The binder modelled here covered a largely nonpolar stretch of ThiS, a thiamine biosynthesis protein from Akkermansia, made up of β-strands, their neighbouring loops and a short helical turn.

Target sequence: MFLDFSTRCGMVTSAMAAQNEITLNGAPYGLAEPCSVSRLLELLNMNGKPVVVEHNGSALLPQDFSRITVSPGDRVEIVSIVAGG

Starting minibinder, 94 residues: SEEEKEKKAIKKILKKLMKIYNKLRKKKDKKVVVKNMKAIIKILLELIFYVQRRKGLEQLVSAEEIDEIVEEIESPDQAFKIFRALHKLLEKIL

Folding the sequences together gives this model.
Amino acid sequence: MFLDFSTRCGMVTSAMAAQNEITLNGAPYGLAEPCSVSRLLELLNMNGKPVVVEHNGSALLPQDFSRITVSPGDRVEIVSIVAGG
Amino acid sequence: SEEEKEKKAIKKILKKLMKIYNKLRKKKDKKVVVKNMKAIIKILLELIFYVQRRKGLEQLVSAEEIDEIVEEIESPDQAFKIFRALHKLLEKIL
């Protein structure tokens, strides 16, 4: 049935989209591959800035930023302590 | 021990700050909320700086930056987010 084929393609696309993003500060952010918190901060141009990071509800120490991996489907909150210039 | 006495004292301060925060979330006067939130955020930043320095942890901010950070806070929502983040961080490093 051609309808089933089209539906399956749509479902695969939706599943890949869910696997290709995280929830960042309550909004979707594209992330196709796991990366460290440090790398995520670098991608956001926030490396070296005073931030508090929560990964799946847990606050991270700065020493954890290079060790902890953010994966598609994760929830991340990043709070900048300094107002953006 | 001295470390446990200090941790207990800081936790007592955190409970008091949380009570003030919860009262401020209910207030409607944005200027009063921001003013009072700045005061308790400053206390949190000073405590975090102290604990991080004492434990040899990477500093979130320098002592010189604290007043500038507090001054930059302009809205209740911004203040509430910063307070919750700092409170969680301090609990983590204690």
């Amino acid at each position: 049935m051609f309808l089933d084929f089209s539906t399956r393609c749509g479902m695969v696309t939706s599943a890949m989209a869910a696997q290709n993003e995280i929830t960042l500060n309550g909004a979707p952010y594209g992330l196709a591959e796991p990366c460290s918190v440090s790398r995520l901060l670098e991608l956001l141009n926030m490396n070296g800035k005073p931030v508090v990071v929560e990964h799946n509800g847990s606050a991270l120490l700065p020493q954890d930023f290079s060790r902890i991996t953010v994966s598609p489907g994760d929830r991340v909150e990043i709070v900048s302590i300094v107002a953006g210039g | 021990s001295e470390e446990e006495k200090e941790k207990k004292a800081i936790k007592k301060i955190l409970k008091k700050l949380m009570k003030i925060y919860n009262k401020l979330r209910k207030k409607k006067d944005k200027k009063v909320v921001v003013k009072n939130m700045k005061a308790i955020i400053k206390i949190l930043l000073e405590l975090i700086f102290y604990v991080q320095r004492r434990k040899g942890l990477e500093q979130l901010v320098s002592a010189e930056e604290i007043d500038e950070i507090v001054e930059e806070i302009e809205s209740p929502d911004q203040a509430f987010k910063i307070f919750r983040a700092l409170h969680k961080l301090l609990e983590k490093i204690l």

All structures and binding effects were computed rather than measured. Target residues are identified as such below; all others belong to the binder.

## Asn22 and Glu58

The first variant had lysine in place of both Asn22 and Glu58, and its predicted affinity was about that of the starting design. The sites lay in helix 1 and a loop, respectively. Neither design could be placed reliably on the target, and the start remained the current lead.

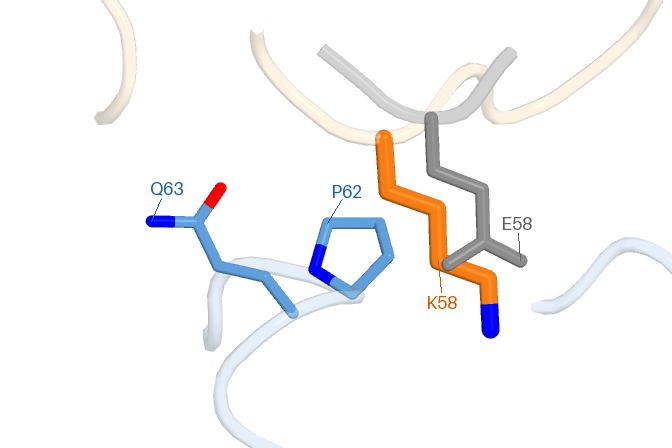
Lysine (orange) in place of Glu58 (gray), with the target's Pro62 and Gln63 in blue. In every panel, a dashed line is a polar contact in that particular model; the description keeps to bonds found in a majority of the models.

## His87

The binder bearing tyrosine in place of His87 was predicted to stick about as well as the current lead. The new ring, on helix 4, found no consistent partner on the target and was not kept.

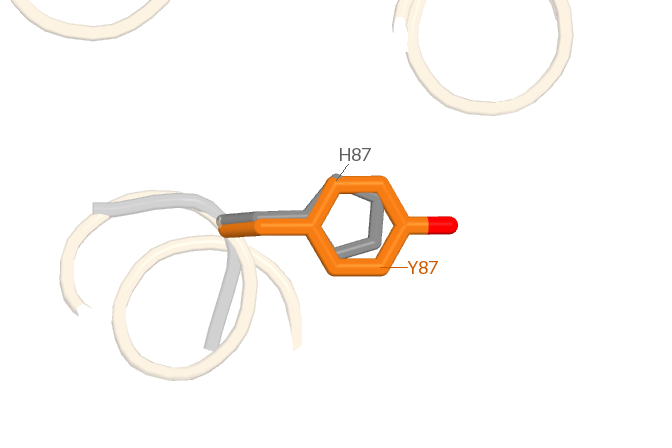
Tyrosine in place of His87, with no target residue near enough to draw.

## Phe49 and Glu72

With asparagine in place of Phe49 and lysine in place of Glu72, predicted binding was impaired. Helix 2 lost an aromatic ring and a charge on helix 3 was reversed, but there was no dependable pose to show which mattered.

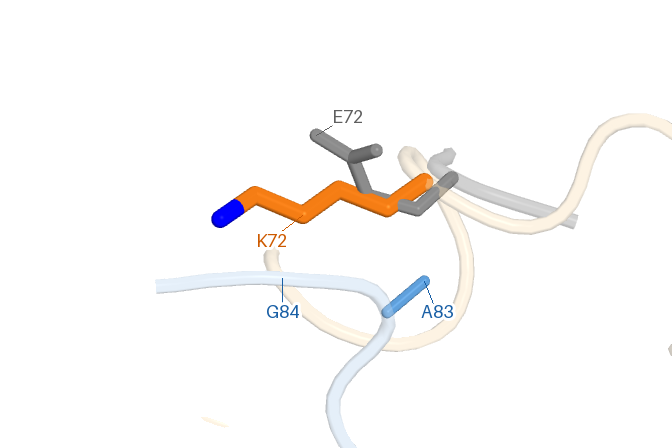
Lysine in place of Glu72, with the target's Ala83 and Gly84.

## Leu17

Alanine in place of Leu17 left computed affinity essentially unchanged. Trimming this helix 1 side chain did not settle the binder's placement, and leucine stayed.

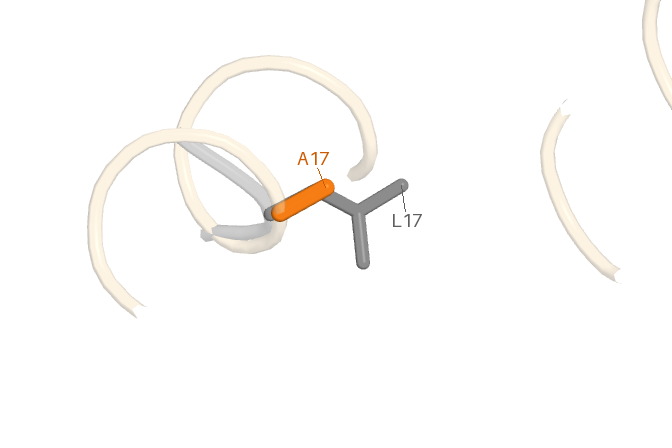
Alanine in place of Leu17, with no target residue nearby.

## Leu60

The binder bearing glutamine in place of Leu60 was expected to stick worse than the current lead, still the starting design. This loop position may have needed an aliphatic side chain, though neither pose was certain enough to tell.

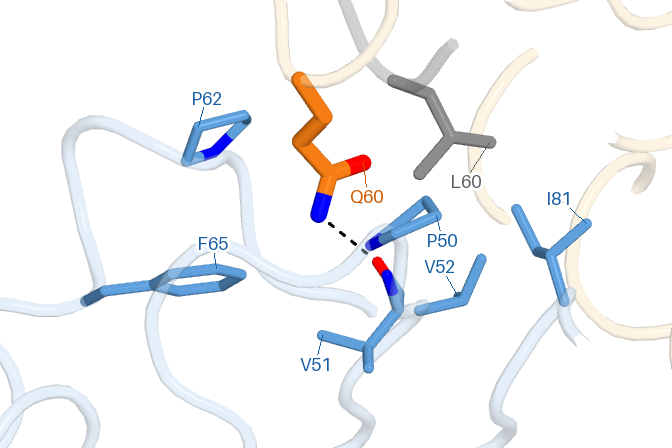
Glutamine in place of Leu60, with target residues including Pro50, Val51 and Ile81.

## Ile93

With methionine in place of Ile93, predicted binding was greatly improved. The binder now took up a well-defined pose, with Met93 on helix 4 resting against the target's Leu61. Methionine is longer and more flexible than β-branched isoleucine, and probably reached that leucine more easily. This variant became the current lead.

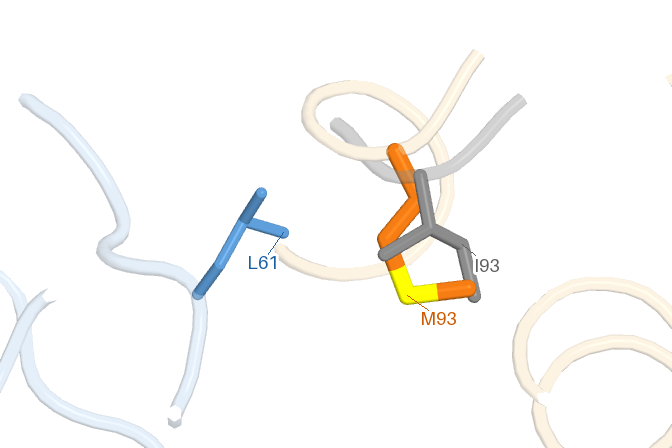
Methionine in place of Ile93, with the target's Leu61.

## Leu86 and Lys88

Proline in place of Leu86, together with arginine in place of Lys88, sharply lowered predicted affinity. Leu86 had packed against the target's Ile81, and Lys88 had formed a salt bridge with the target's Glu54; now the pose was uncertain. Arginine keeps the charge, whereas proline disrupts helices, so proline was the likelier cause, though it was not tested alone.

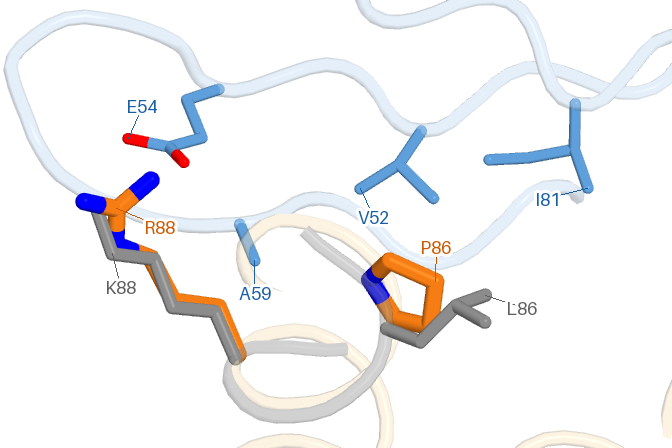
Proline in place of Leu86 and arginine in place of Lys88, overlaid on the earlier pose, with target residues including Glu54 and Ile81.

## Leu57 and Lys92

The binder bearing asparagine in place of Leu57 and methionine in place of Lys92 was predicted to stick far worse. Leu57, in a loop, had met the target's Gln63, while Lys92 on helix 4 had lain against the target's Ala59 and Leu61. No reliable pose survived, and either replacement could have been responsible.

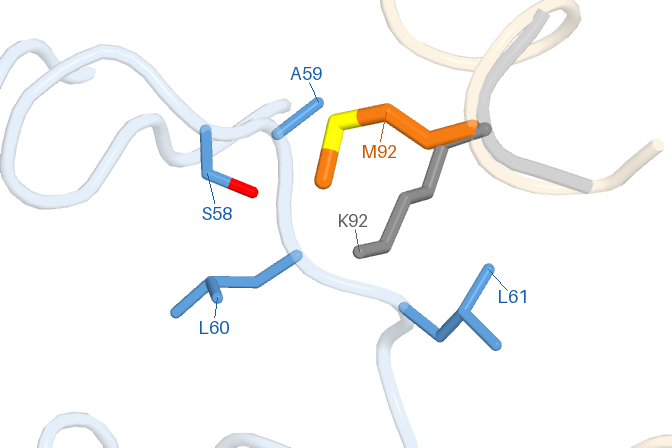
Methionine in place of Lys92, overlaid on the earlier pose, with target residues Ser58 to Leu61.

## Val61 and Glu72

With leucine in place of Val61 and aspartate in place of Glu72, modelled binding was impaired. Val61, in a loop, had packed against the target's Pro50, and Glu72 against the target's Ala83 and Gly84. Both contacts became marginal, suggesting that shape or reach mattered even when chemical character was conserved.

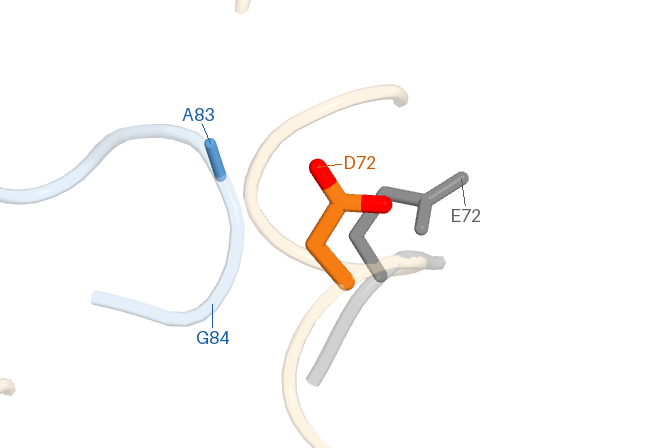
Aspartate in place of Glu72, with the target's Ala83 and Gly84.

## Leu57

Methionine in place of Leu57 raised predicted affinity. The side chain shifted from the target's Gln63 to the target's Leu61, plausibly a better match for a nonpolar residue. Ile69 on helix 3 also gained contact with the target's Val82, so the benefit may have been partly indirect. Met57 was carried forward.

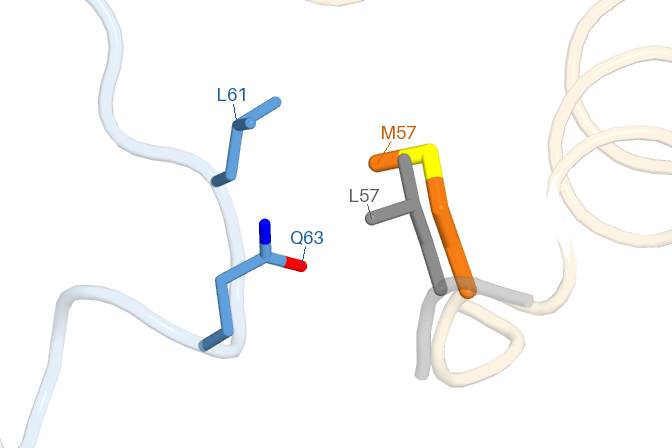
Methionine in place of Leu57, with the target's Leu61 and Gln63.

## Ala85

The binder bearing serine in place of Ala85 was expected to hold far less well than the current lead. Both residues, on helix 4, sat against Val52 and Val79 in the target's strands. With the partners unchanged, the likely cost was burying a hydroxyl among side chains unable to hydrogen-bond to it.

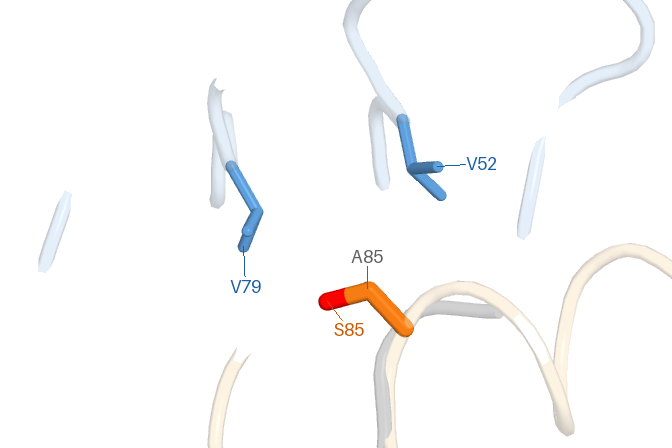
Serine in place of Ala85, with the target's Val52 and Val79.

## Leu60 again

With tyrosine in place of Leu60, predicted binding was severely impaired. Leucine had rested on the target's Pro50. Tyrosine instead hydrogen-bonded to the target's backbone at Val51 and Val52 and packed against the target's Val51, Pro62 and Ile81. Ile82 also reached the target's Ile81, but Val61 lost the target's Pro50. The new contacts apparently could not pay for uncovering that proline. Taken with the glutamine result, this suggested a site suited to leucine's size and nonpolar character.

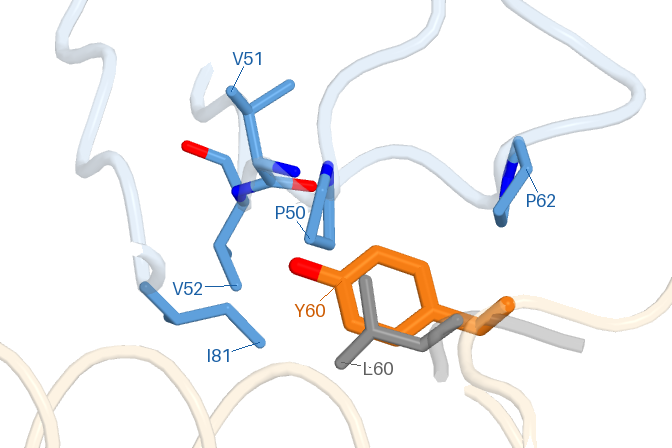
Tyrosine in place of Leu60, with the target's Pro50, Val51, Val52, Pro62 and Ile81.

## Met93

Isoleucine in place of Met93, a return to the starting residue, greatly lowered computed affinity. Isoleucine only grazed the target's Leu61, and Ile69 lost the target's Val82, although Ile82 gained the target's Ile81. This supported the idea that methionine's reach mattered.

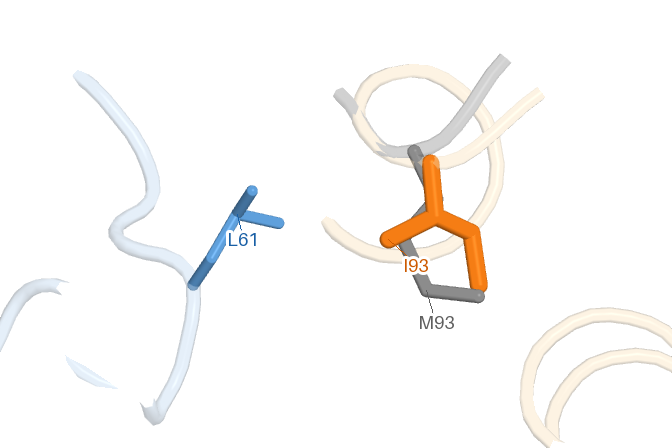
Isoleucine in place of Met93, with the target's Leu61.

## Glu58 and Leu89

The binder bearing arginine in place of Glu58 and asparagine in place of Leu89 was predicted to stick much worse. Glu58 had lain against the target's Pro62, and Leu89 on helix 4 against the target's Val52; the variant had no trustworthy pose. A polar amide would suit that valine poorly, but the charge reversal may also have contributed.

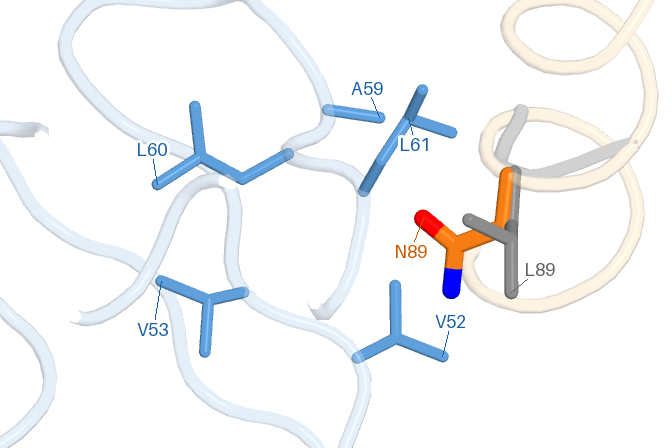
Asparagine in place of Leu89, overlaid on the earlier pose, with target residues including Val52 and Leu61.

## Ala39 and Gln59

With glycine in place of Ala39 and phenylalanine in place of Gln59, modelled binding was improved. Neither the helix 2 site nor the loop site touched the target consistently, before or after, but Leu60 gained packing against the target's Val51 and Ile81. Phe59 may have repositioned its neighbour, though the replacements were never separated. Both entered the current lead.

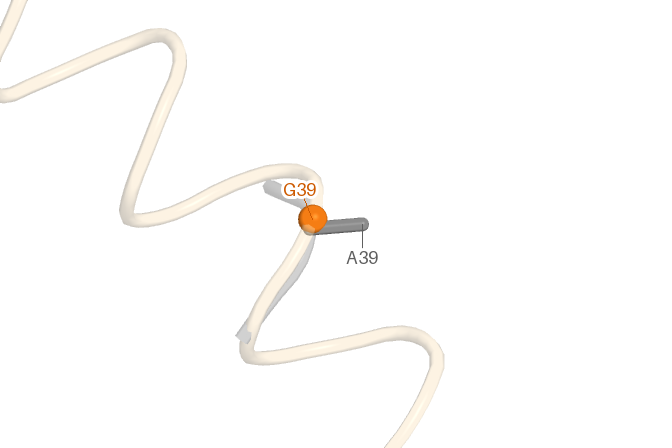
Glycine in place of Ala39, with no target residue nearby.

## Met57 and Lys81

Glutamate in place of Met57, with methionine in place of Lys81, lowered predicted affinity steeply. Met57 had by then only brushed the target's Leu61 and Gln63, and glutamate kept just the latter touch. Lysine and methionine at position 81 on helix 4 both packed against the target's Val79. Such small contact changes did not explain the loss.

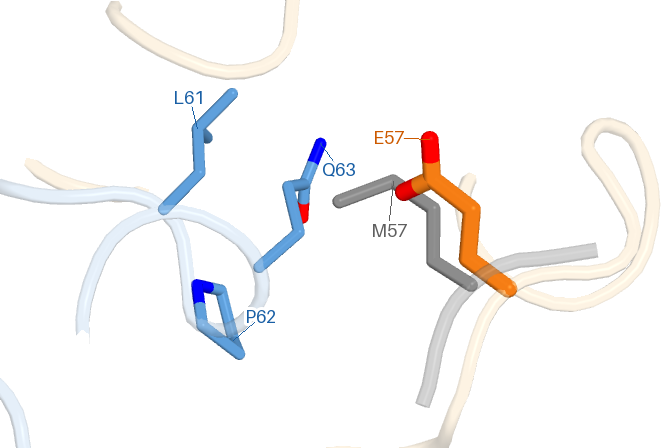
Glutamate in place of Met57, with the target's Leu61, Pro62 and Gln63.

## Asn36 and Ile73

The binder bearing glycine in place of Asn36 and tyrosine in place of Ile73 was expected to stick better than the current lead. Position 36 on helix 2 had no lasting target contact either way. Nor had Ile73, in a loop, but Tyr73 hydrogen-bonded to the backbone of the target's Ile81, against which Leu45 now also packed. That bond plausibly helped, although glycine's share was unknown. Both replacements were kept.

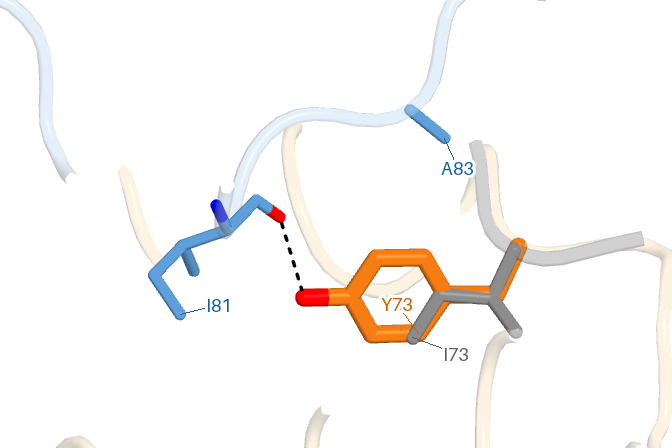
Tyrosine in place of Ile73, with the target's Ile81 and Ala83.

## Met57

With leucine in place of Met57, predicted binding was roughly preserved. Both side chains merely skimmed the target's Gln63, so methionine's earlier advantage seemed to have faded as the interface shifted. Met57 stayed.

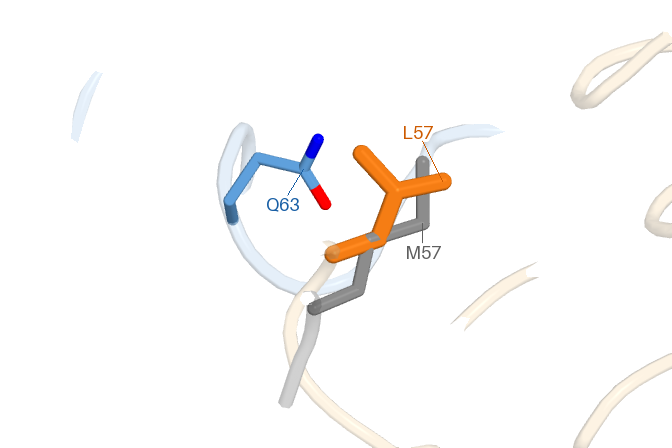
Leucine in place of Met57, with the target's Gln63.

## Glu74 and Leu86

Alanine in place of Glu74, with lysine in place of Leu86, greatly lowered predicted affinity. Glu74, in a loop, had had no regular target partner, whereas Leu86 had covered the target's Ile81. The pose became unreliable, most plausibly because a charge had entered a hydrophobic contact, though lysine was not tried alone.

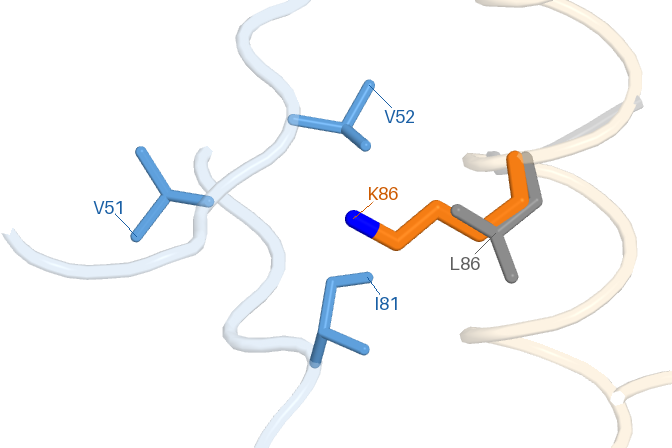
Lysine in place of Leu86, overlaid on the earlier pose, with the target's Val51, Val52 and Ile81.

## What the predictions favored

The best design carried Gly36, Gly39, Met57, Phe59, Tyr73 and Met93. It had a confidently modelled interface and was predicted to bind far better than the start.

Final sequence: SEEEKEKKAIKKILKKLMKIYNKLRKKKDKKVVVKGMKGIIKILLELIFYVQRRKGMEFLVSAEEIDEIVEEYESPDQAFKIFRALHKLLEKML

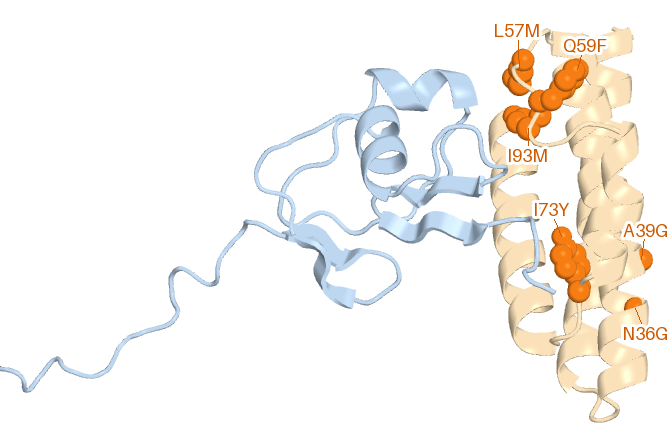
The final complex, with the target pale blue, the binder pale orange and side chains differing from the start as orange spheres.

The predictions favored a nonpolar face on helix 4: small Ala85 against the target's Val52 and Val79, Ile82 and Leu86 against the target's Ile81, Leu89 against the target's Val52 and Leu61, and long, flexible Met93 reaching that same leucine. Lys81 and Lys92 added packing, while Lys88 supplied a positive charge for the target's Glu54.

Beyond that helix, they favored aliphatic Leu60 and Val61 over the target's Pro50. The best design also set Glu58 against the target's Pro62 and surrounded the target's Ile81 with Leu45, Ile69 and a backbone hydrogen bond from Tyr73. Position 57 ultimately accepted methionine or leucine.

Single replacements argued against a hydroxyl at binder position 85, isoleucine at 93, and glutamine or tyrosine at 60. Paired replacements argued, less certainly, against proline or lysine at 86, asparagine at 89, and polar residues at 57. Overall, the predictions favored close, nonpolar coverage of this surface, with hydrogen bonds added only where they left that packing intact.